Nanobody mutations against an AdoMet activation domain-containing protein

An arginine stood on a helix of the target, its positive charge set among aspartates, glutamates and a few nonpolar side chains. The target was an AdoMet activation domain-containing protein from Cyanophyceae, and the binder was a nanobody. All structures and outcomes here were computed, and none was confirmed by experiment.

Target sequence: MTQRTPQNLNIRPLAPYEDRLLNALAFFRTQRQPENQAHHCLSMYLRQSEARIMGEVGFYARLVGMEPWEFLELLYQDGDRAEALIQEATGSGVKETFES

Starting nanobody: QVQLQESGGGLVQAGGSLRLSCKASGISVSKLSTTWYRQAPGKERELVALILPNGWTKTVDSVKGRFTISRDNVQNTVYLEMNNLKPEDTAVYYCNAFLKSTKTEYWGQGTQVTVSS

Co-folded model of the target and the binder:
């Protein structure tokens, strides 16, 4: 098997109104096609969310005995193994579900 | 069906080396995520190193640069090469394997490593 590397995302279509908004946003940004605008929006959201995401990664990394960046990579390469390591460390895993 | 057999433990002086083996039967090690854990007397079991089927490896900071995990598909064995051993490395070392297709774990019996000062 080969290690996972970044690939193009295959996502389902946006809702019709969201699709119009994305197209309009790309138009007003003048130099971007809708695909490039979507990539920028997602990238900005991930960067703005980094502290929150890495907080969760770091919590579980400590539970299983890894550095946060290493656990981030494990999640990327094999999420099922990451889950199994958490279950071994805690006896329960990460499947808690909330409704609000 | 899937069984793991550890070997290679023993008594060694500080600064010495050992190679632990985790031989699998009933499945190719190339399909397993293999983890070495250790447990010293009076301490919780802790992760030491792991190797994924895709070749990604990790070793914990306390042994980084001294321990290396590797896989030999011909001998169907995962190794833990331990160099520059220290008394704090003294523990029972366990091999754990995870099979993704069935989401099951397997454990070896453990092998004692004792490092004298």
């Amino acid at each position: 098997m080969t290690q996972r590397t970044p690939q193009n995302l295959n996502i389902r279509p946006l809702a019709p109104y969201e699709d119009r908004l994305l197209n309009a946003l790309a138009f007003f940004r003048t130099q971007r096609q809708p695909e490039n605008q979507a990539h920028h929006c997602l990238s900005m959201y991930l960067r703005q969310s980094e502290a929150r995401i890495m907080g969760e990664v770091g919590f579980y990394a400590r539970l299983v005995g890894m550095e946060p960046w290493e656990f981030l990579e494990l999640l990327y390469q094999d999420g099922d193994r990451a889950e199994a390591l958490i279950q071994e460390a805690t006896g329960s895993g990460v499947k808690e579900t909330f409704e609000s | 069906q899937v069984q793991l057999q550890e070997s290679g433990g023993g008594l060694v002086q500080a600064g010495g080396s050992l190679r632990l083996s985790c031989k699998a039967s009933g499945i190719s090690v190339s399909k397993l995520s293999t983890t070495w854990y250790r447990q010293a007397p009076g301490k919780e079991r802790e992760l030491v190193a792991l190797i994924l089927p895709n070749g990604w490896t990790k070793t914990v900071d306390s042994v980084k640069g001294r321990f290396t995990i590797s896989r030999d598909n011909v001998q169907n064995t995962v190794y833990l090469e331990m160099n520059n051993l220290k008394p704090e490395d003294t523990a029972v070392y366990y091999c754990n394997a995870f099979l993704k297709s069935t989401k099951t774990e397997y454990w070896g019996q453990g092998t004692q490593v004792t490092v004298s000062s």

That arginine was target R81. Each candidate was made by mutating the working design, the best nanobody so far, and was compared with it. Residues were numbered sequentially along each chain, without an antibody numbering scheme. The starting nanobody could not be placed reliably on the target.

The first candidate combined S33T in CDR1 with L50Y in CDR2, at positions with no assignable contacts yet. It was disfavored by the calculation. Its placement was also uncertain, leaving no structural explanation.

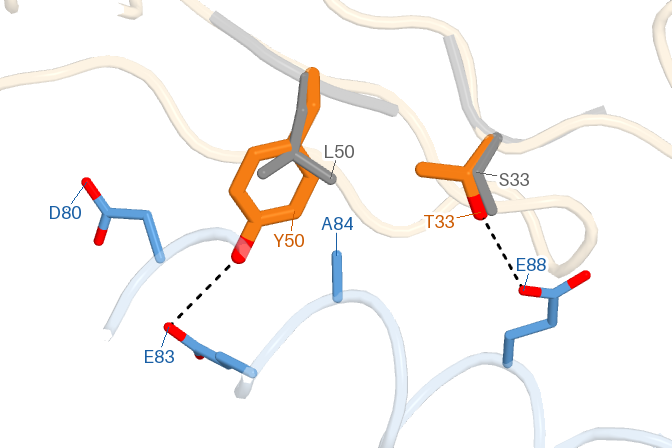
S33T+L50Y near target D80, E83, A84 and E88, with the old binder laid onto the new pose, old side chains gray, new ones orange and target residues blue. These views use one predicted model apiece and draw its polar contacts as dashes; some don't hold up in repeat predictions, and the text doesn't count them.

L52Q+G55H+F98E put polar side chains at two CDR2 positions and one in CDR3, again with no known partners. Predicted affinity fell. No dependable pose emerged, and the starting sequence remained the working design.

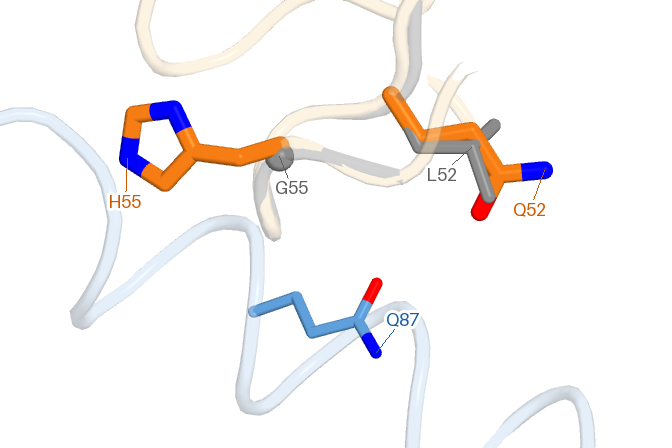
L52Q and G55H near target Q87, with the old binder laid onto the new pose.

K58L replaced a CDR2 lysine, also without defined contacts, with leucine. This candidate was expected to be a much stronger binder and became the working design. The nanobody now had a credible pose, with its L58 against target M66 and E70. Leucine probably suited the methionine and the aliphatic stem of the glutamate better than a flexible, charged lysine did.

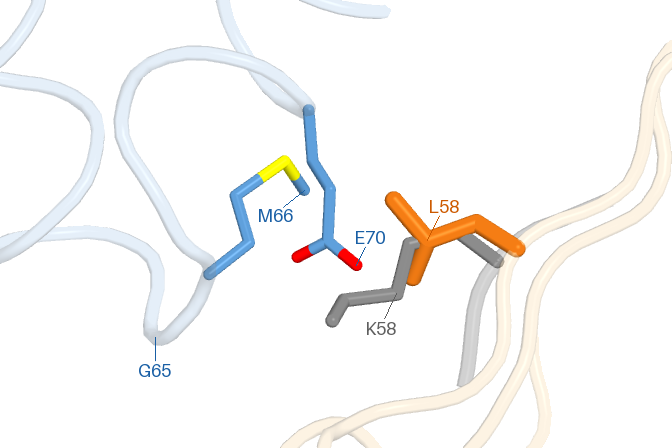
K58L with target G65, M66 and E70.

G55A added a methyl group to a CDR2 glycine that grazed target Q3. Predicted affinity was essentially unchanged, and glycine stayed. Alanine made the same marginal contact, suggesting room for the methyl but little for it to do.

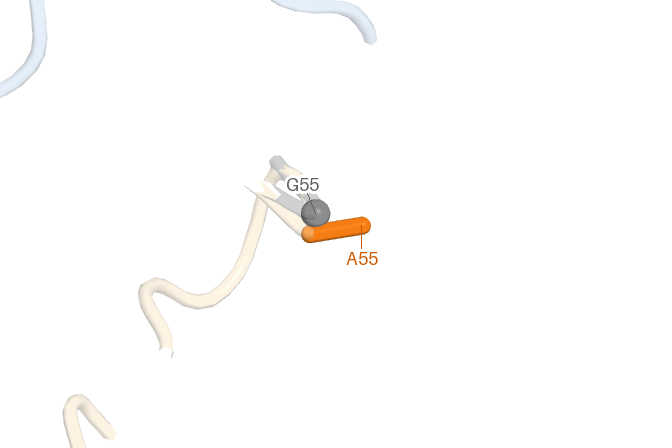
G55A, with no target residue close enough to be drawn.

S33A+L58N altered a serine that lay against target R81 and hydrogen-bonded to it, along with the leucine on target M66 and E70. The calculation strongly disfavored the pair, and the pose became uncertain. Either losing the hydroxyl or placing an amide beside the methionine could have been responsible.

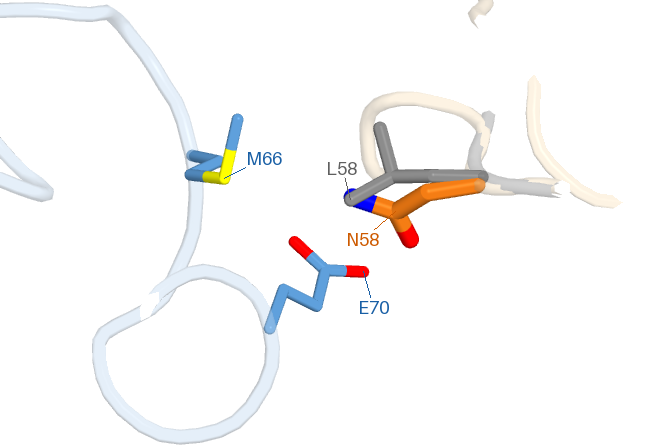
L58N laid onto the earlier design's pose, with target M66 and E70.

In L50A+N54D, the original leucine lightly touched target L74, R81 and L85, while the asparagine rested on target M1, T2 and Q3 and hydrogen-bonded to Q77. Predicted affinity fell sharply, with no reliable placement. Aspartate would have added charge near an acidic surface and alanine might have left a cavity, but their effects could not be separated.

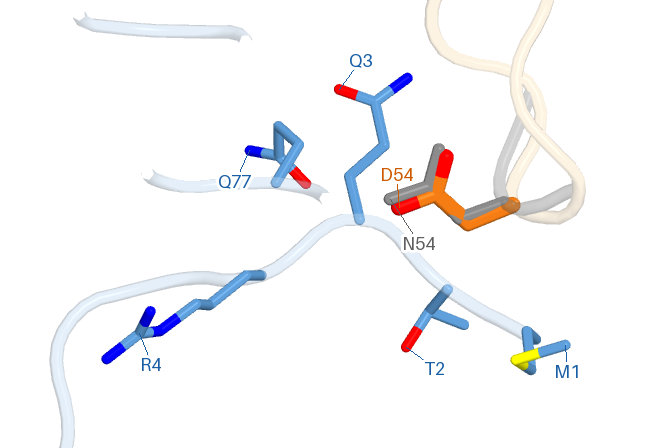
N54D laid onto the earlier design's pose, with target M1 to R4 and Q77.

L52Y+N54T changed that asparagine again, together with a leucine nestled among target L74, Q77, D78 and R81. A much weaker binder was expected, and its contacts could not be assigned. Tyrosine may have been too large for the space, or threonine too short to reach target Q77.

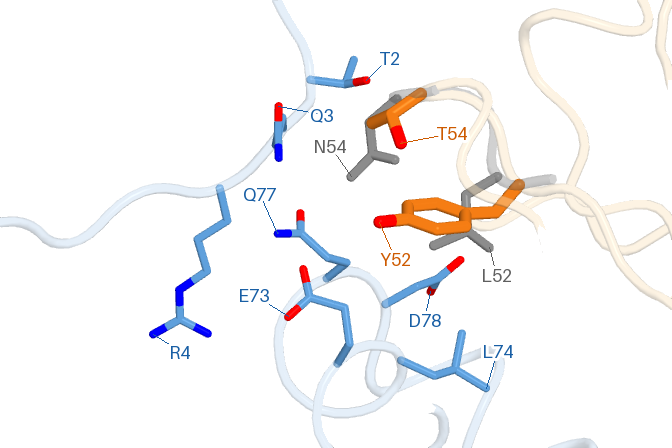
L52Y+N54T with target T2, Q3, L74, Q77 and D78.

W56D removed a CDR2 tryptophan that spread across target Q3, E73, L74 and Q77. This single mutation was heavily disfavored by the calculation and left no convincing pose. The indole probably supplied a broad packing surface that aspartate could not replace, and the new carboxylate would have faced target E73.

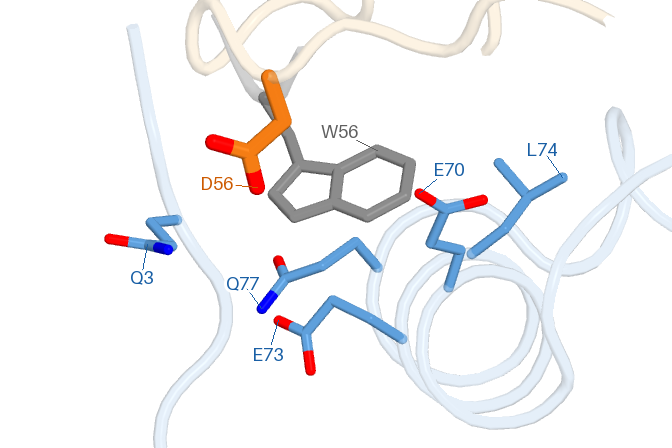
W56D with target Q3, E70, E73, L74 and Q77.

F98D made a similar exchange in CDR3, where phenylalanine lay on target D80, R81 and A84. Predicted affinity dropped steeply, and the nanobody could no longer be placed with confidence. Any attraction to target R81 was apparently outweighed by lost nonpolar packing or repulsion from D80.

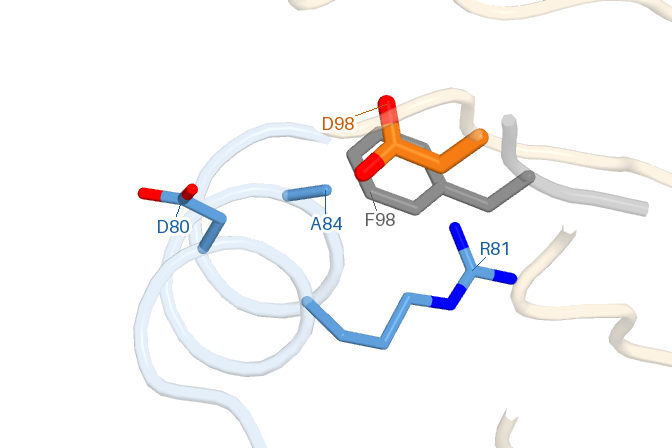
F98D with target D80, R81 and A84.

L52I+N54D+L58I preserved side-chain size at three CDR2 positions, which touched the target around L74, the N-terminus and M66, respectively. The candidate was expected to bind far more weakly and had no settled pose. Branching closer to the backbone might have spoiled either leucine's fit, though the aspartate was just as plausible a cause.

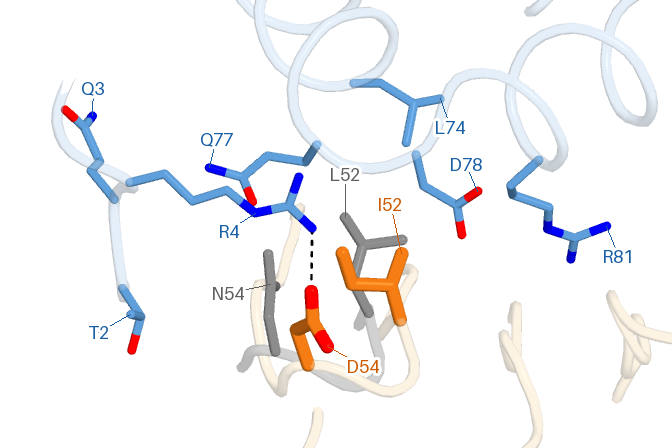
L52I and N54D with target T2, Q3, L74, Q77, D78 and R81.

T35V+N96H+K103A changed a set of polar contacts: binder T35 and N96 hydrogen-bonded to target R81, and binder K103 formed a salt bridge with target D80. The calculation disfavored it by a wide margin, and no trustworthy pose remained. Valine and alanine could not make those bonds, which suggested that the network mattered without showing which member mattered most.

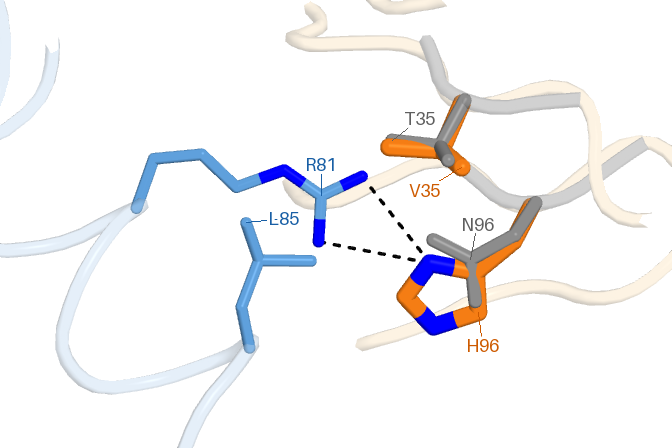
T35V and N96H with target R81 and L85.

F98L+L99R replaced the phenylalanine on target D80, R81 and A84, plus a neighboring leucine with no persistent target contact. Predicted affinity rose, and both mutations joined K58L in the working design. Binder L98 still packed against target D80 and R81, though no longer A84, while R99 found no lasting partner. Elsewhere, binder S33 gained a backbone hydrogen bond to target R81, and binder Y37 settled against target E88. Binder E105 lost an unfavorable approach to that glutamate and formed a salt bridge with target R81. The smaller leucine may have let the interface seat better, but neither mutation was tested alone.

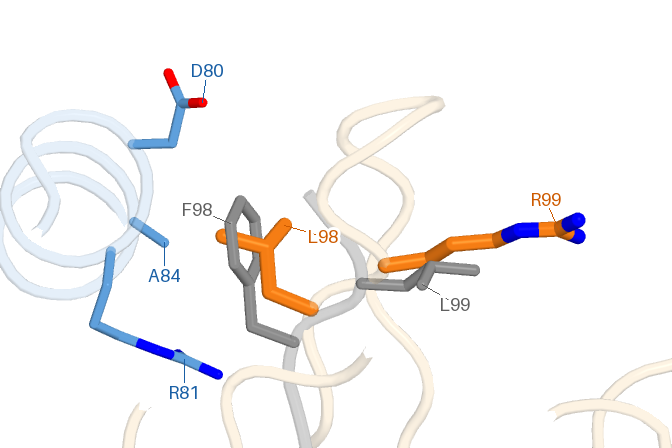
F98L+L99R with target D80, R81 and A84.

N96K put lysine in place of the CDR3 asparagine that hydrogen-bonded to target R81. The result was expected to be a far weaker binder, with no secure placement. A longer, positive side chain probably both removed a hydrogen-bond acceptor and repelled the arginine.

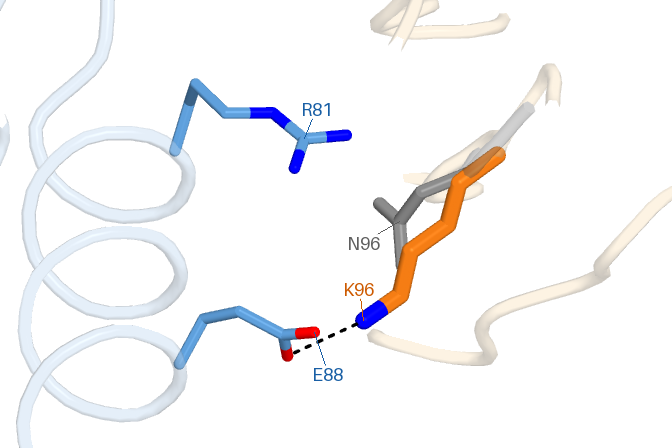
N96K with target R81 and E88.

L52F changed only the leucine among target L74, Q77, D78 and R81. Predicted affinity fell a long way, and the pose was no longer reliable. Since phenylalanine is also hydrophobic, size or shape was the likely problem, consistent with the earlier candidates carrying tyrosine or isoleucine here.

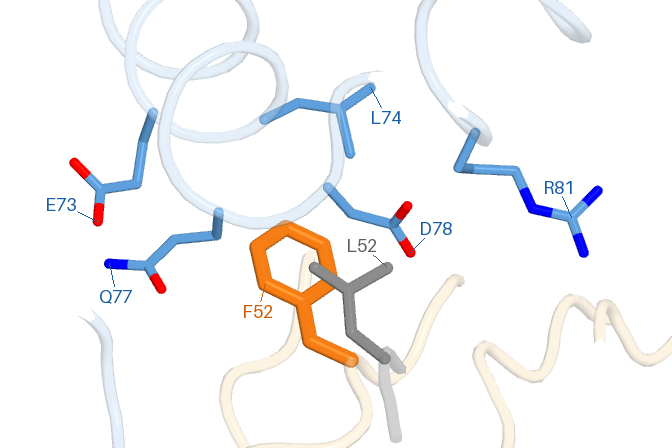
L52F with target E73, L74, Q77, D78 and R81.

T59L altered a CDR2 threonine that only brushed target E70. The calculation was indifferent, so threonine was retained. Leucine made equally faint contact, as would suit a position at the edge of the interface.

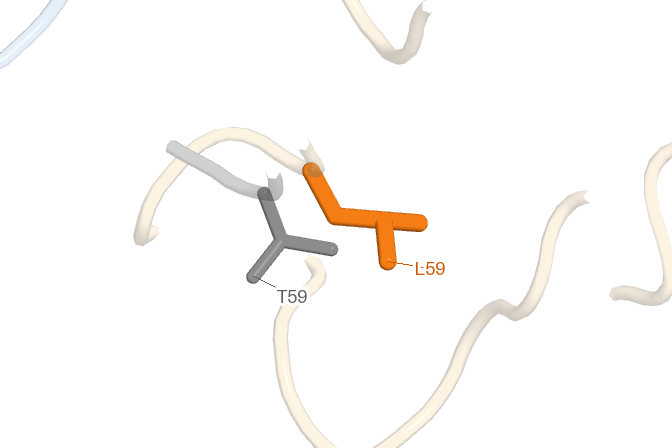
T59L, with no target residue near enough to be drawn.

P53T+K100S+E105V replaced a proline that skimmed target M1 and D78, a lysine salt-bridged to target D78 and D80, and the glutamate paired with target R81. The combination was favored by the calculation, and all three mutations entered the working design. Binder T53 just reached target M1, binder S100 lay against target D80, and V105 had no steady partner. Packing between binder L47 and target L85 was also lost. These contacts did not explain the gain, although they suggested that the lost salt bridges were dispensable in this combination.

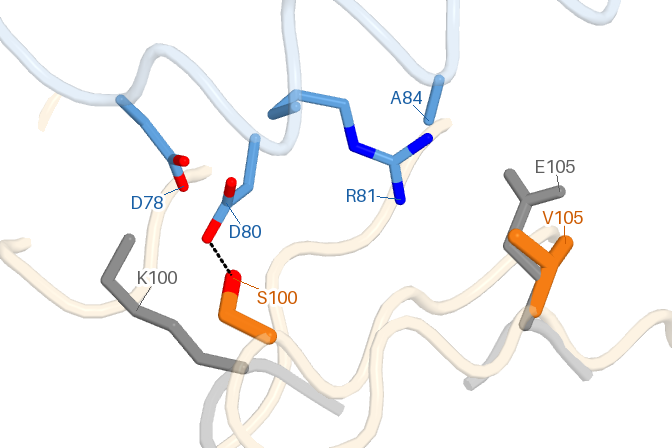
K100S and E105V with target D78, D80, R81 and A84.

T53L+N54H changed the new threonine beside target M1 and the asparagine that linked the target's N-terminus with Q77. Predicted affinity fell, and the pair was not kept. Binder L53 packed more fully on target M1, and H54 preserved both the N-terminal contacts and the hydrogen bond. The histidine also pressed against target Q77 while binder W56 lost its packing there, so the bulkier loop may have displaced the tryptophan.

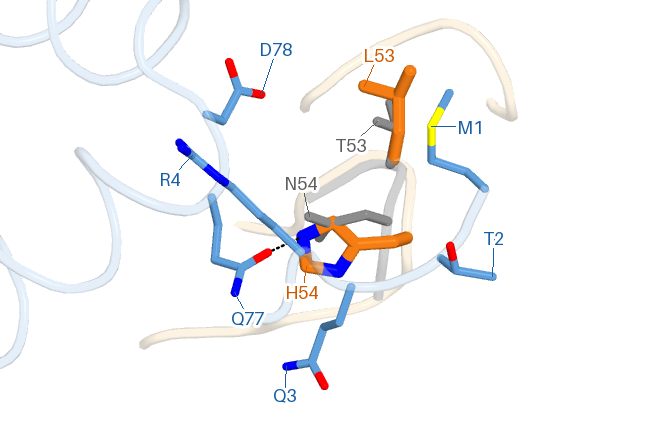
T53L+N54H with target M1 to R4, Q77 and D78.

L50R+N54D mutated the same asparagine and a leucine that now lightly touched target M66, L74 and L85. The calculation strongly disfavored the candidate, which had no dependable pose. Arginine would have brought bulk and charge to a nonpolar patch, but the aspartate could have shared the blame.

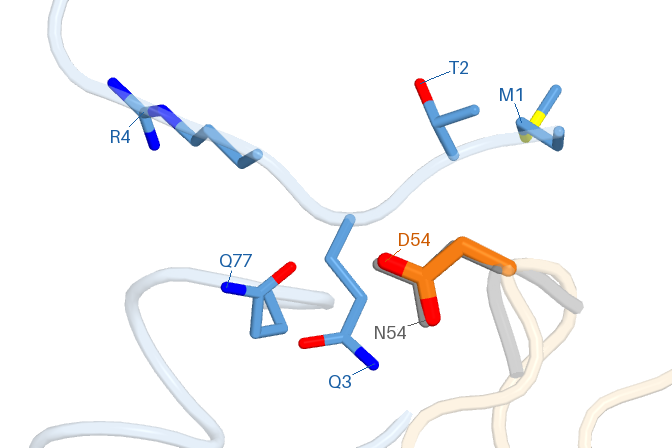
N54D superposed on the earlier design's pose, with target M1 to R4 and Q77.

L50D changed that leucine alone, at its glancing contact with target M66, L74 and L85. A much weaker binder was predicted, and its placement was uncertain. The likely cost was burying a carboxylate among hydrophobic groups, so even a lightly contacting position could be demanding.

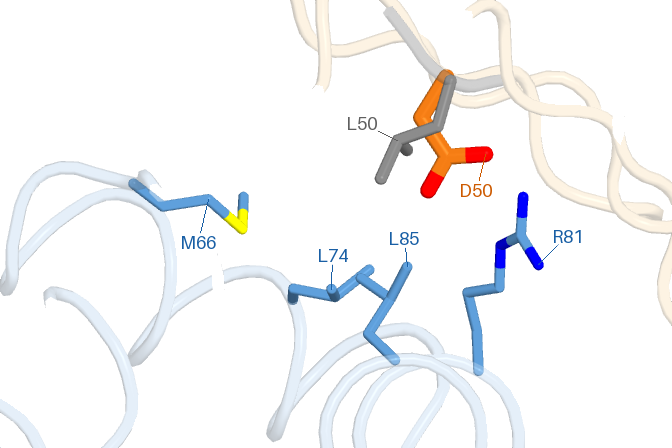
L50D with target M66, L74, R81 and L85.

The best design overall carried P53T+K58L+F98L+L99R+K100S+E105V. It was expected to be a far stronger binder than the starting nanobody, although its modelled interface was only moderately confident.

Final nanobody: QVQLQESGGGLVQAGGSLRLSCKASGISVSKLSTTWYRQAPGKERELVALILTNGWTLTVDSVKGRFTISRDNVQNTVYLEMNNLKPEDTAVYYCNALRSSTKTVYWGQGTQVTVSS

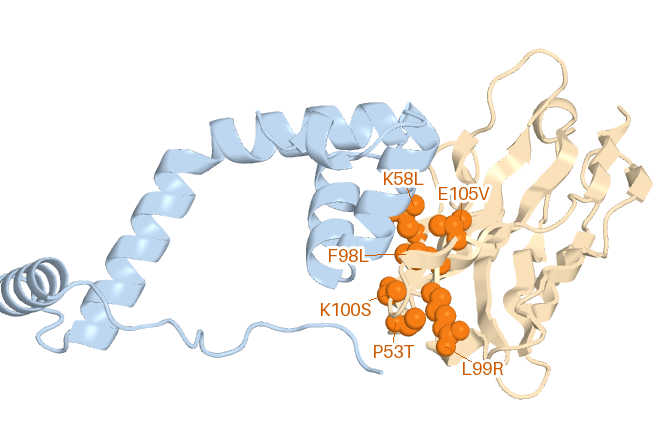
The whole final complex, with the target pale blue, the binder pale orange and side chains that differ from the start as orange spheres.

The predictions favored a binder that surrounded target R81 with small, neutral hydrogen-bonding side chains at 33, 35 and 96, flanked by leucines at 52 and 98. In CDR2 they favored tryptophan at 56 over target E73, L74 and Q77, and leucine at 58 against target M66 and E70, the only gain traced to a single mutation. Asparagine was retained at 54 beside the target's N-terminus, although its replacements were never tested alone. Binder R45, K64 and K103 supplied modelled salt bridges to target E88, E70 and D80, respectively, whereas 100 and 105 did not need a charge, and 55 and 59 tolerated alanine and leucine. The changes to avoid, by these predictions, were aspartate at the packing positions 50, 56 and 98, an aromatic ring at 52, and a positive charge at 96 beside the target's arginine.